Designing a minibinder for phosphoribosylglycinamide formyltransferase

The target is phosphoribosylglycinamide formyltransferase from Bacteroidota.

Target sequence: MKNIVLFASGGGSNAEQIMSYFSQKNTAKVVLVLTNNANAGVLDKAKAHNVPIFVFTKEELNNGFVLRHLQAFNPHLIVLAGFLLKFPADIIEAYPHSVINIHPALLPKYGGKGMYGLHVHRAVLENKEKESGITIHYVDDNYDEGNIIFQQAVAVEECITPEEVALKVLALEHEHFPAVIEQLILNN

Starting binder sequence: FDMSGIDFRKYTNEELEDFLILVGQEFRYLLEGGEITPEAWARFARYYDRIMAVLEENERRAQ

Here is the predicted structure of the unmutated complex.
């Protein structure tokens, strides 16, 4: 039984899918949900799944408090599931090849600073891309530039609005992220 | 959720990035709840564009 910790900043629909997925598994367990937002919807979802929560400030993320809290939970895999802050180097260094993120685009396109989902989906449509998708990758010191673990495309050529693109990409996130996490755990 | 009255030029780059995070959080809430409408999208896009314009201007002046 290996420990998963989840970081999220918002509603936490990916975190909820992951908690639900592993609630029926003996391969891994979600042991902690962390967020920078005391009002995040993910908190209610963690409570519904009986998963402990930790709410932290941007200062606590960057001064070692979060790292010390994490260590008590012996995480095997740290999952950034809609987490919007830059992930701190001290945690990445303490958990090498053990921090993963999901990005709502086919990296290397539409990555980097300022490429939040709203802007990504608008840019995909404005550039008349035929496909969008998801990228699951290891986290290093650069935004969205770690080693790619998994990509899945979806056709967006017929989308008229950016929200149509966003919904197609969100469906891919929910469909694939939990299974990719399990595959990583089984292979390590 | 309403940032229409904020003069983003009065804020530091760190504070502006915090505003972008708040826009992103609210966008994800509405998207995940099936409540993202063209009007909501347009509102968040305007907030994003206003904030980014200030960030880009600040970065250009620093070079």
């Amino acid at each position: 039984m290996k420990n998963i910790v989840l970081f999220a900043s918002g509603g936490g629909s990916n975190a909820e899918q992951i908690m639900s997925y592993f609630s029926q598994k003996n391969t891994a367990k979600v042991v902690l949900v962390l967020t920078n937002n005391a009002n995040a919807g993910v908190l209610d979802k963690a409570k519904a799944h009986n998963v402990p929560i930790f709410v932290f400030t941007k200062e606590e993320l960057n001064n070692g408090f979060v790292l010390r809290h994490l260590q008590a939970f012996n995480p095997h895999l740290i999952v950034l599931a809609g987490f919007l802050l830059k992930f701190p180097a001290d945690i990445i260094e303490a958990y090498p090849h053990s921090v993963i993120n999901i990005h709502p685009a086919l990296l290397p396109k539409y990555g980097g600073k300022g490429m939040y989902g709203l802007h990504v989906h608008r840019a995909v449509l404005e550039n008349k891309e035929k496909e969008s998708g998801i990228t699951i990758h290891y986290v290093d010191d650069n935004y969205d530039e770690g080693n790619i673990i998994f990509q899945q495309a979806v056709a967006v050529e017929e989308c008229i609005t950016p929200e149509e693109v966003a919904l197609k990409v969100l469906a891919l996130e929910h469909e694939h992220f939990p299974a990719v996490i399990e595959q990583l755990i089984l292979n390590n | 959720f309403d940032m229409s009255g904020i003069d983003f030029r009065k804020y530091t780059n760190e504070e502006l990035e915090d505003f972008l995070i708040l826009v992103g959080q609210e966008f994800r809430y509405l998207l995940e709840g099936g409540e993202i409408t063209p009007e909501a999208w347009a509102r968040f896009a305007r907030y994003y564009d206003r904030i980014m314009a200030v960030l880009e201007e600040n970065e250009r002046r620093a070079q």

All structures and outcomes here are computed predictions, plausible but untested by experiment.

Q: The baseline, meaning the best design so far, is initially the starting binder. Its Asp49, in helix 2, forms a salt bridge with target Arg122. What's the predicted binding outcome of D49P?

A: A large reduction. The mutant cannot be placed reliably on the target. Proline removes the negative charge and tends to break helices, and either effect could be responsible.

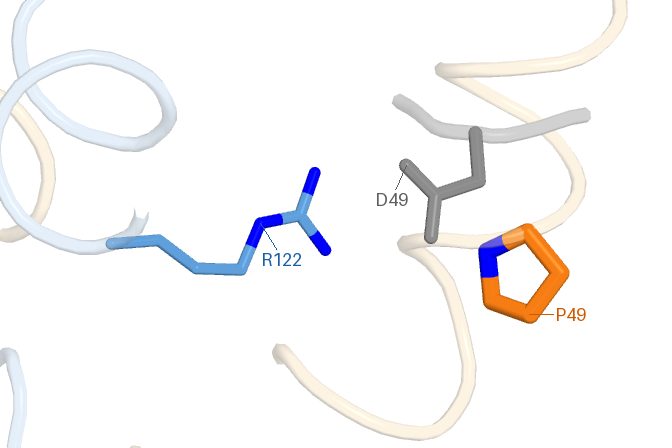
D49P overlaid on the baseline pose near target Arg122, with the old side chain gray, the new one orange and the target blue. In every panel, a dashed line is a polar contact in that particular model; the description keeps to bonds found in a majority of the models.

Q: Binder Leu31, in helix 1, rests against target Ala166, Leu167 and Leu170. With L31W, is the binder expected to become less sticky?

A: Yes, far less sticky. No dependable binding arrangement emerges. Tryptophan is hydrophobic too, but its rings are probably too bulky for this patch of target helix.

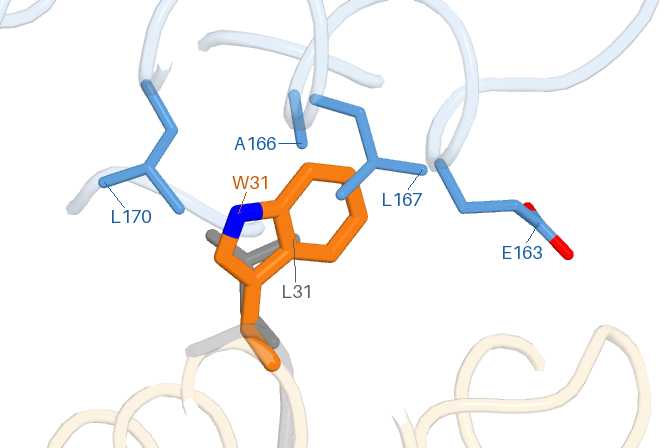
L31W overlaid on the baseline pose, with target Glu163, Ala166, Leu167 and Leu170.

Q: Thr37, in the binder's loop, only grazes target Glu163. How does T37R compare with the baseline in predicted affinity?

A: It falls far short, and its position on the target is uncertain. An arginine near a glutamate might look attractive, and the faint original contact does not explain the loss.

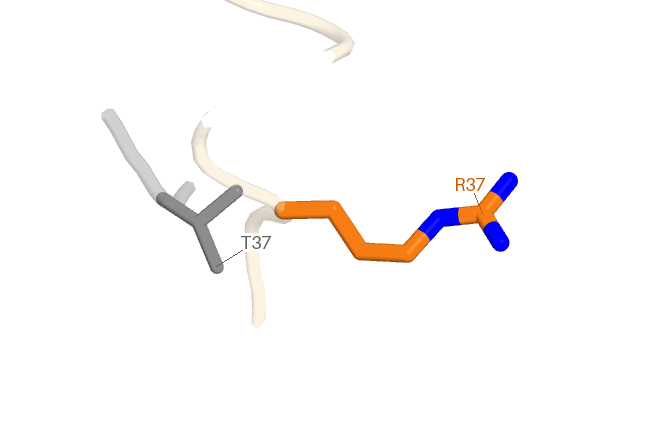
T37R overlaid on the baseline pose, with no target residue close enough to draw.

Q: Binder Glu32, in helix 1, touches target Gly11, Ser13 and Leu170, and hydrogen-bonds to Ser13 and the Gly12 backbone. Is the E32I mutant modelled as a weaker or stronger partner?

A: Much weaker, it appears, with no well-defined complex. Isoleucine's side chain cannot accept hydrogen bonds, which likely costs the binder its hold on this glycine-rich loop.

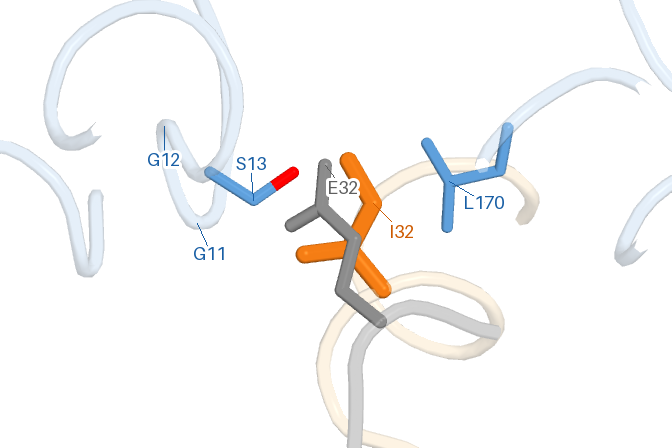
E32I beside target Gly11, Gly12, Ser13 and Leu170.

Q: E32K replaces the same hydrogen-bonding glutamate with lysine. Is it predicted to strengthen or weaken binding?

A: To weaken it greatly. Again the binder finds no convincing placement. Lysine is long and polar, but it is positive and donates hydrogen bonds, whereas this site seems to need an acceptor.

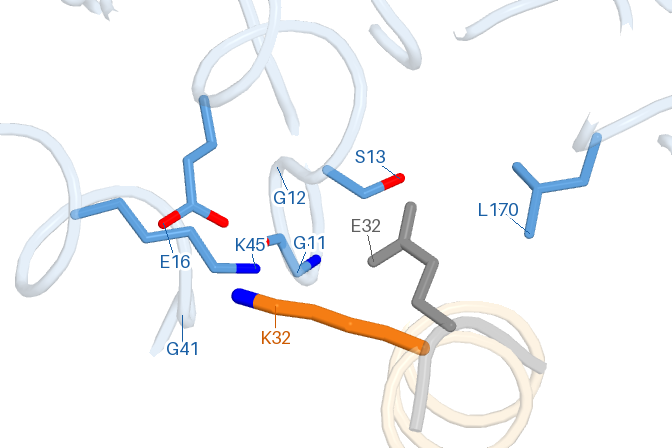
E32K overlaid on the baseline pose, with target residues including Gly11, Gly12, Ser13 and Leu170.

Q: Binder Trp41, in helix 2, lies against target Leu118, His121, Arg122, Pro162 and Glu163. What's the computed binding outcome of W41F?

A: An improvement, so W41F joins the baseline. Phe41 keeps these contacts except His121, which binder Phe27 now reaches, while binder Pro38 meets target Glu163. The smaller ring may let its neighbours settle closer to the target.

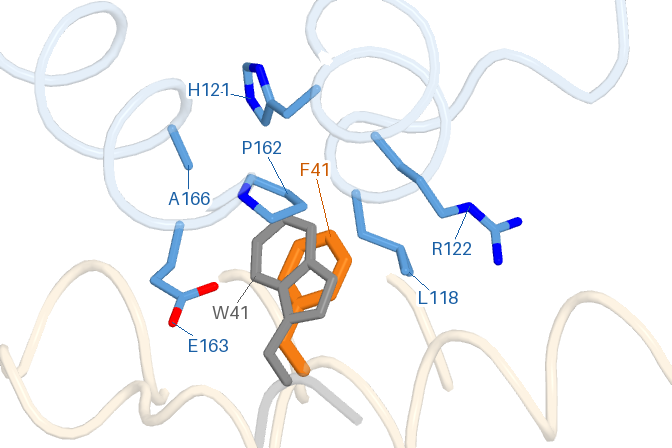
W41F among target Leu118, His121, Arg122, Pro162 and Glu163.

Q: L31F puts an aromatic ring in place of the binder leucine that touches target Ala166, Leu167 and Leu170. Does the modelled binder become less sticky?

A: Yes, much less. Its bound position can no longer be trusted, suggesting that even a single flat ring fits poorly where the branched leucine sits.

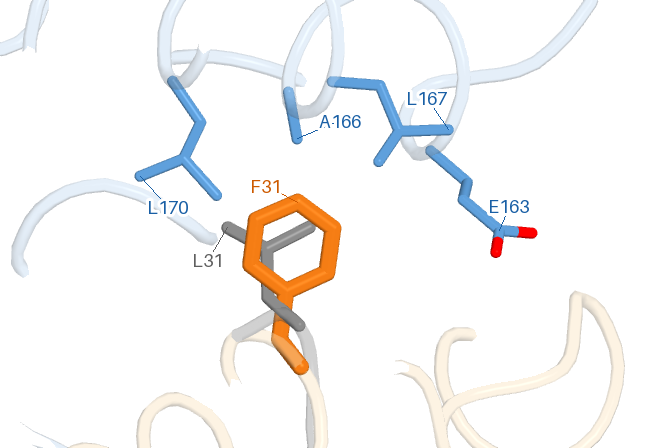
L31F beside target Glu163, Ala166, Leu167 and Leu170.

Q: Binder Phe27, in helix 1, now contacts target Leu118 and His121. How does the expected affinity of F27M compare with the baseline's?

A: It falls a long way short, and no clear binding mode is found. Flexible methionine probably cannot replace the broad, rigid face that phenylalanine offers these residues.

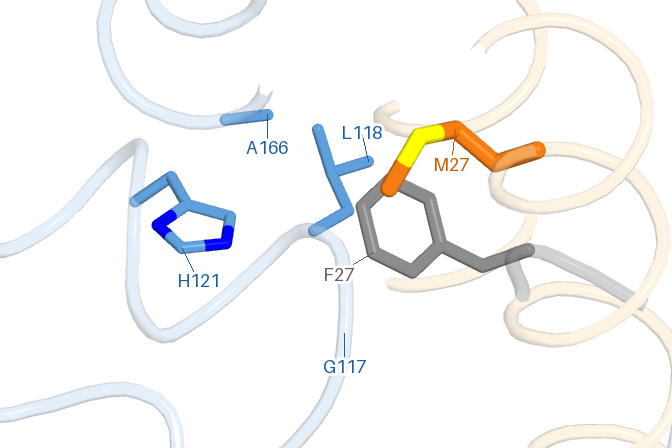
F27M with target Gly117, Leu118, His121 and Ala166.

Q: With Phe41 in the binder, L31W again replaces the leucine facing target Ala166, Leu167 and Leu170. Is this mutant a weaker or stronger partner in the prediction?

A: Far weaker, it appears, and it lacks a reliable placement. Shrinking binder residue 41 does not seem to make room for tryptophan at 31.

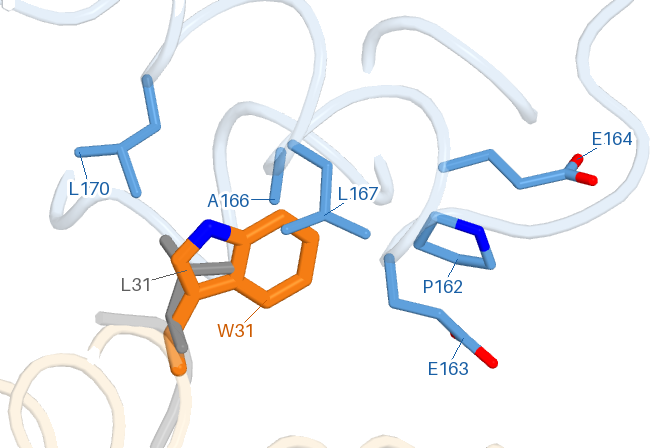
L31W overlaid on the baseline pose, with target residues including Glu163, Ala166, Leu167 and Leu170.

Q: Binder Phe44, in helix 2, just brushes target Leu118. Is F44Y predicted to strengthen or weaken binding?

A: Neither; predicted binding stays about the same, and the baseline is kept. Tyr44 brushes Leu118 too, so its hydroxyl apparently adds little. A salt bridge appears elsewhere, between binder Glu59 and target Lys113, without evident benefit.

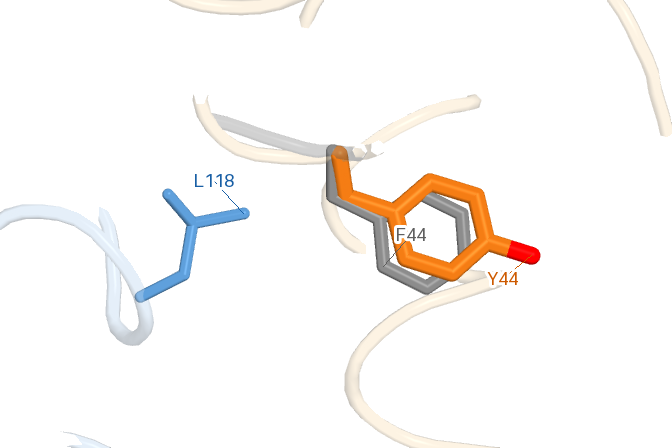
F44Y next to target Leu118.

Q: L31M offers target Ala166, Leu167 and Leu170 an unbranched side chain in place of the binder's leucine. What's the predicted binding outcome?

A: A reduction, though milder than with the rings. Met31 reaches Ala166 and Leu170 but loses Leu167, and binder Phe27 loses target His121. Methionine may bend enough to fit while filling the space less well.

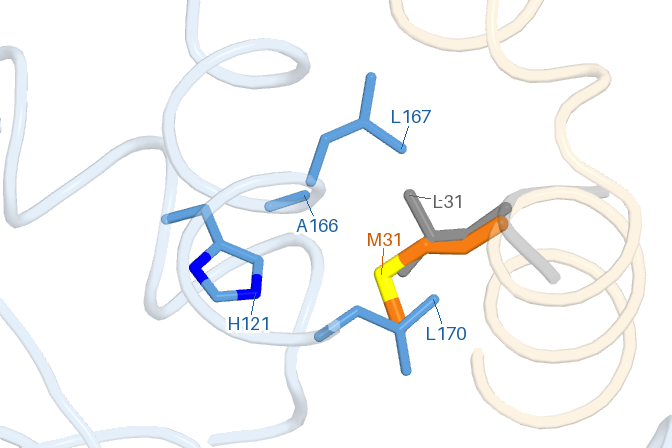
L31M with target His121, Ala166, Leu167 and Leu170.

Q: F44L exchanges the binder ring that skims target Leu118 for a smaller, aliphatic side chain. Is the binder expected to become less sticky?

A: No, it is predicted to become much stickier, and F44L is carried forward with W41F. Leu44 still only skims Leu118, so the contacts do not explain the gain. A better fit between the binder's own helices is one possibility.

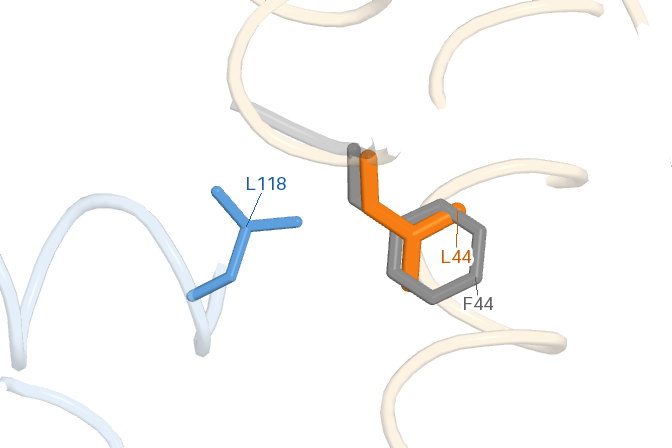
F44L next to target Leu118.

Q: In this baseline, binder Glu32 hydrogen-bonds to the backbone of target Gly11, Gly12 and Ser13, and touches Leu170. How does E32I compare in computed affinity here?

A: It falls far short. Ile32 retains only a contact with Ser13. Binder Gln25 also shifts, giving up target Asn36, Asn37 and Leu84 for a hydrogen bond to the Ser9 backbone. New contacts from binder Glu14 to target Lys58 and binder Ile21 to target Leu84 do not compensate. The glutamate's lost hydrogen bonds are again the likely cause.

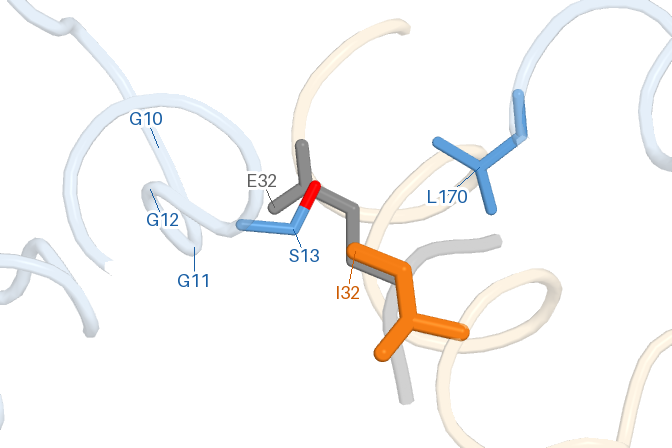
E32I beside target Gly10, Gly11, Gly12, Ser13 and Leu170.

Q: Binder Tyr48, in helix 2, hydrogen-bonds to the backbone of target Gly114 and leans on Leu118 and His119. Is Y48Q modelled as a weaker or stronger partner?

A: Weaker, it appears. Gln48 touches target Tyr116 and Leu118 but loses His119 and the hydrogen bond. Glutamine probably lacks the reach and ring surface to do both of tyrosine's jobs.

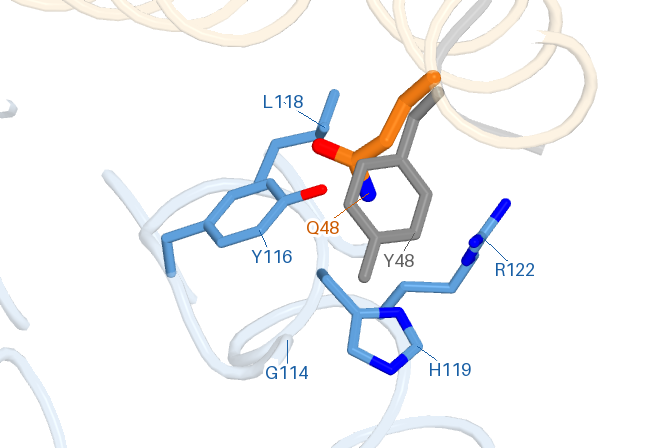
Y48Q with target Gly114, Tyr116, Leu118, His119 and Arg122.

Q: Binder Arg28, in helix 1, makes a salt bridge with target Glu173. Is R28L predicted to strengthen or weaken binding?

A: To strengthen it, and R28L enters the baseline. Leu28 trades the salt bridge for contacts with target Gly10, Gly82 and Leu84. Meanwhile, binder Leu44 settles against target Leu118 as binder Tyr48 loses that contact. Covering the glycines and leucine of these target loops with a nonpolar side chain may be worth more than the charge pair.

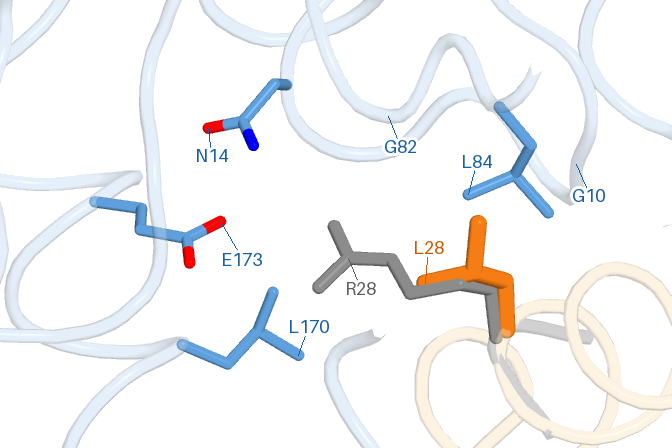
R28L with target residues including Gly10, Gly82, Leu84 and Glu173.

Q: Binder Gln25, in helix 1, touches target Ser9, Asn37 and Leu84 and hydrogen-bonds to Asn36. What's the expected binding outcome of Q25E?

A: No meaningful shift, so Gln25 stays. Glu25 loses Ser9 but keeps the other contacts and the hydrogen bond. Shape and hydrogen bonding seem to matter more here than charge.

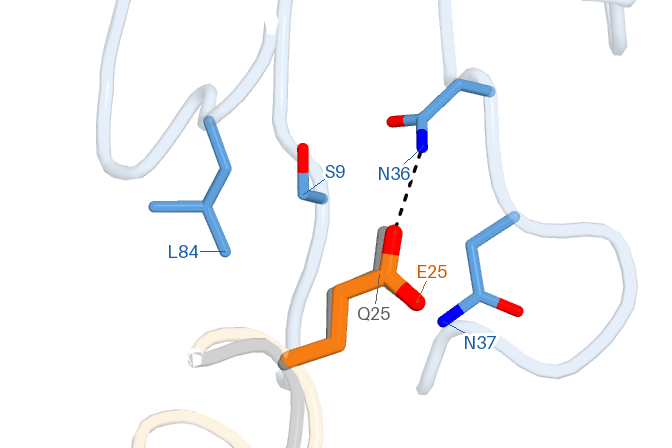
Q25E with target Ser9, Asn36, Asn37 and Leu84.

Q: Binder Phe41 sits against target Leu118, Arg122, Pro162 and Glu163. With F41W, which restores the starting residue, does the modelled binder become less sticky?

A: Yes, less sticky, so Phe41 stays. Trp41 touches the same residues, but binder Phe27 loses target His121. This mirrors W41F and supports the idea that the larger ring keeps Phe27 from that histidine.

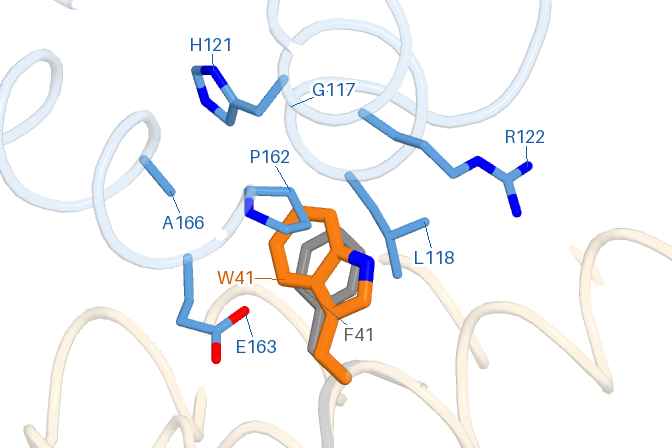
F41W among target Leu118, His121, Arg122, Pro162 and Glu163.

The best design of the series carries the mutations R28L, W41F and F44L. It is predicted to bind far better than the start, with a confidently modelled interface.

Final binder sequence: FDMSGIDFRKYTNEELEDFLILVGQEFLYLLEGGEITPEAFARLARYYDRIMAVLEENERRAQ

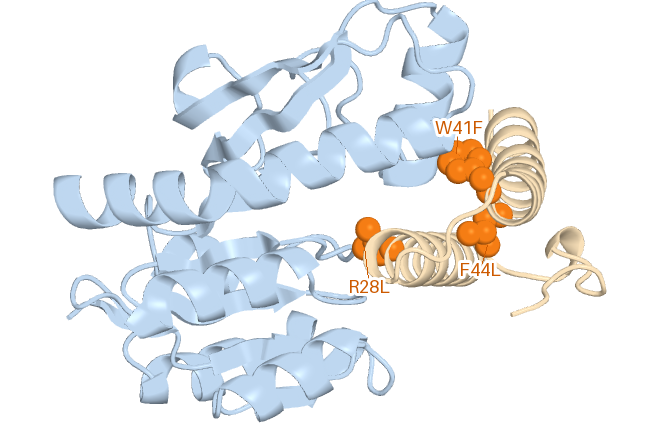
The final complex, with the target pale blue, the binder pale orange and the side chains that differ from the start as orange spheres.

On binder helix 1, the predictions favor glutamate at 32 to hydrogen-bond with the target backbone from Gly11 to Ser13, and leucine at 31 against target Ala166, Leu167 and Leu170. They also favor phenylalanine at 27 beside target Leu118 and His121, and leucine over arginine at 28. Position 25 accepts glutamine or glutamate.

On helix 2, they favor phenylalanine at 41 and leucine at 44 around target Leu118, tyrosine at 48 to reach target Gly114 and His119, and aspartate at 49 opposite target Arg122, although only proline is compared there. They argue against that proline, rings or methionine at 31, isoleucine or lysine at 32, methionine at 27, arginine at 37 and glutamine at 48. At 31, 41 and 44 alike, this target appears to reward a well-fitted hydrophobic side chain over a larger one.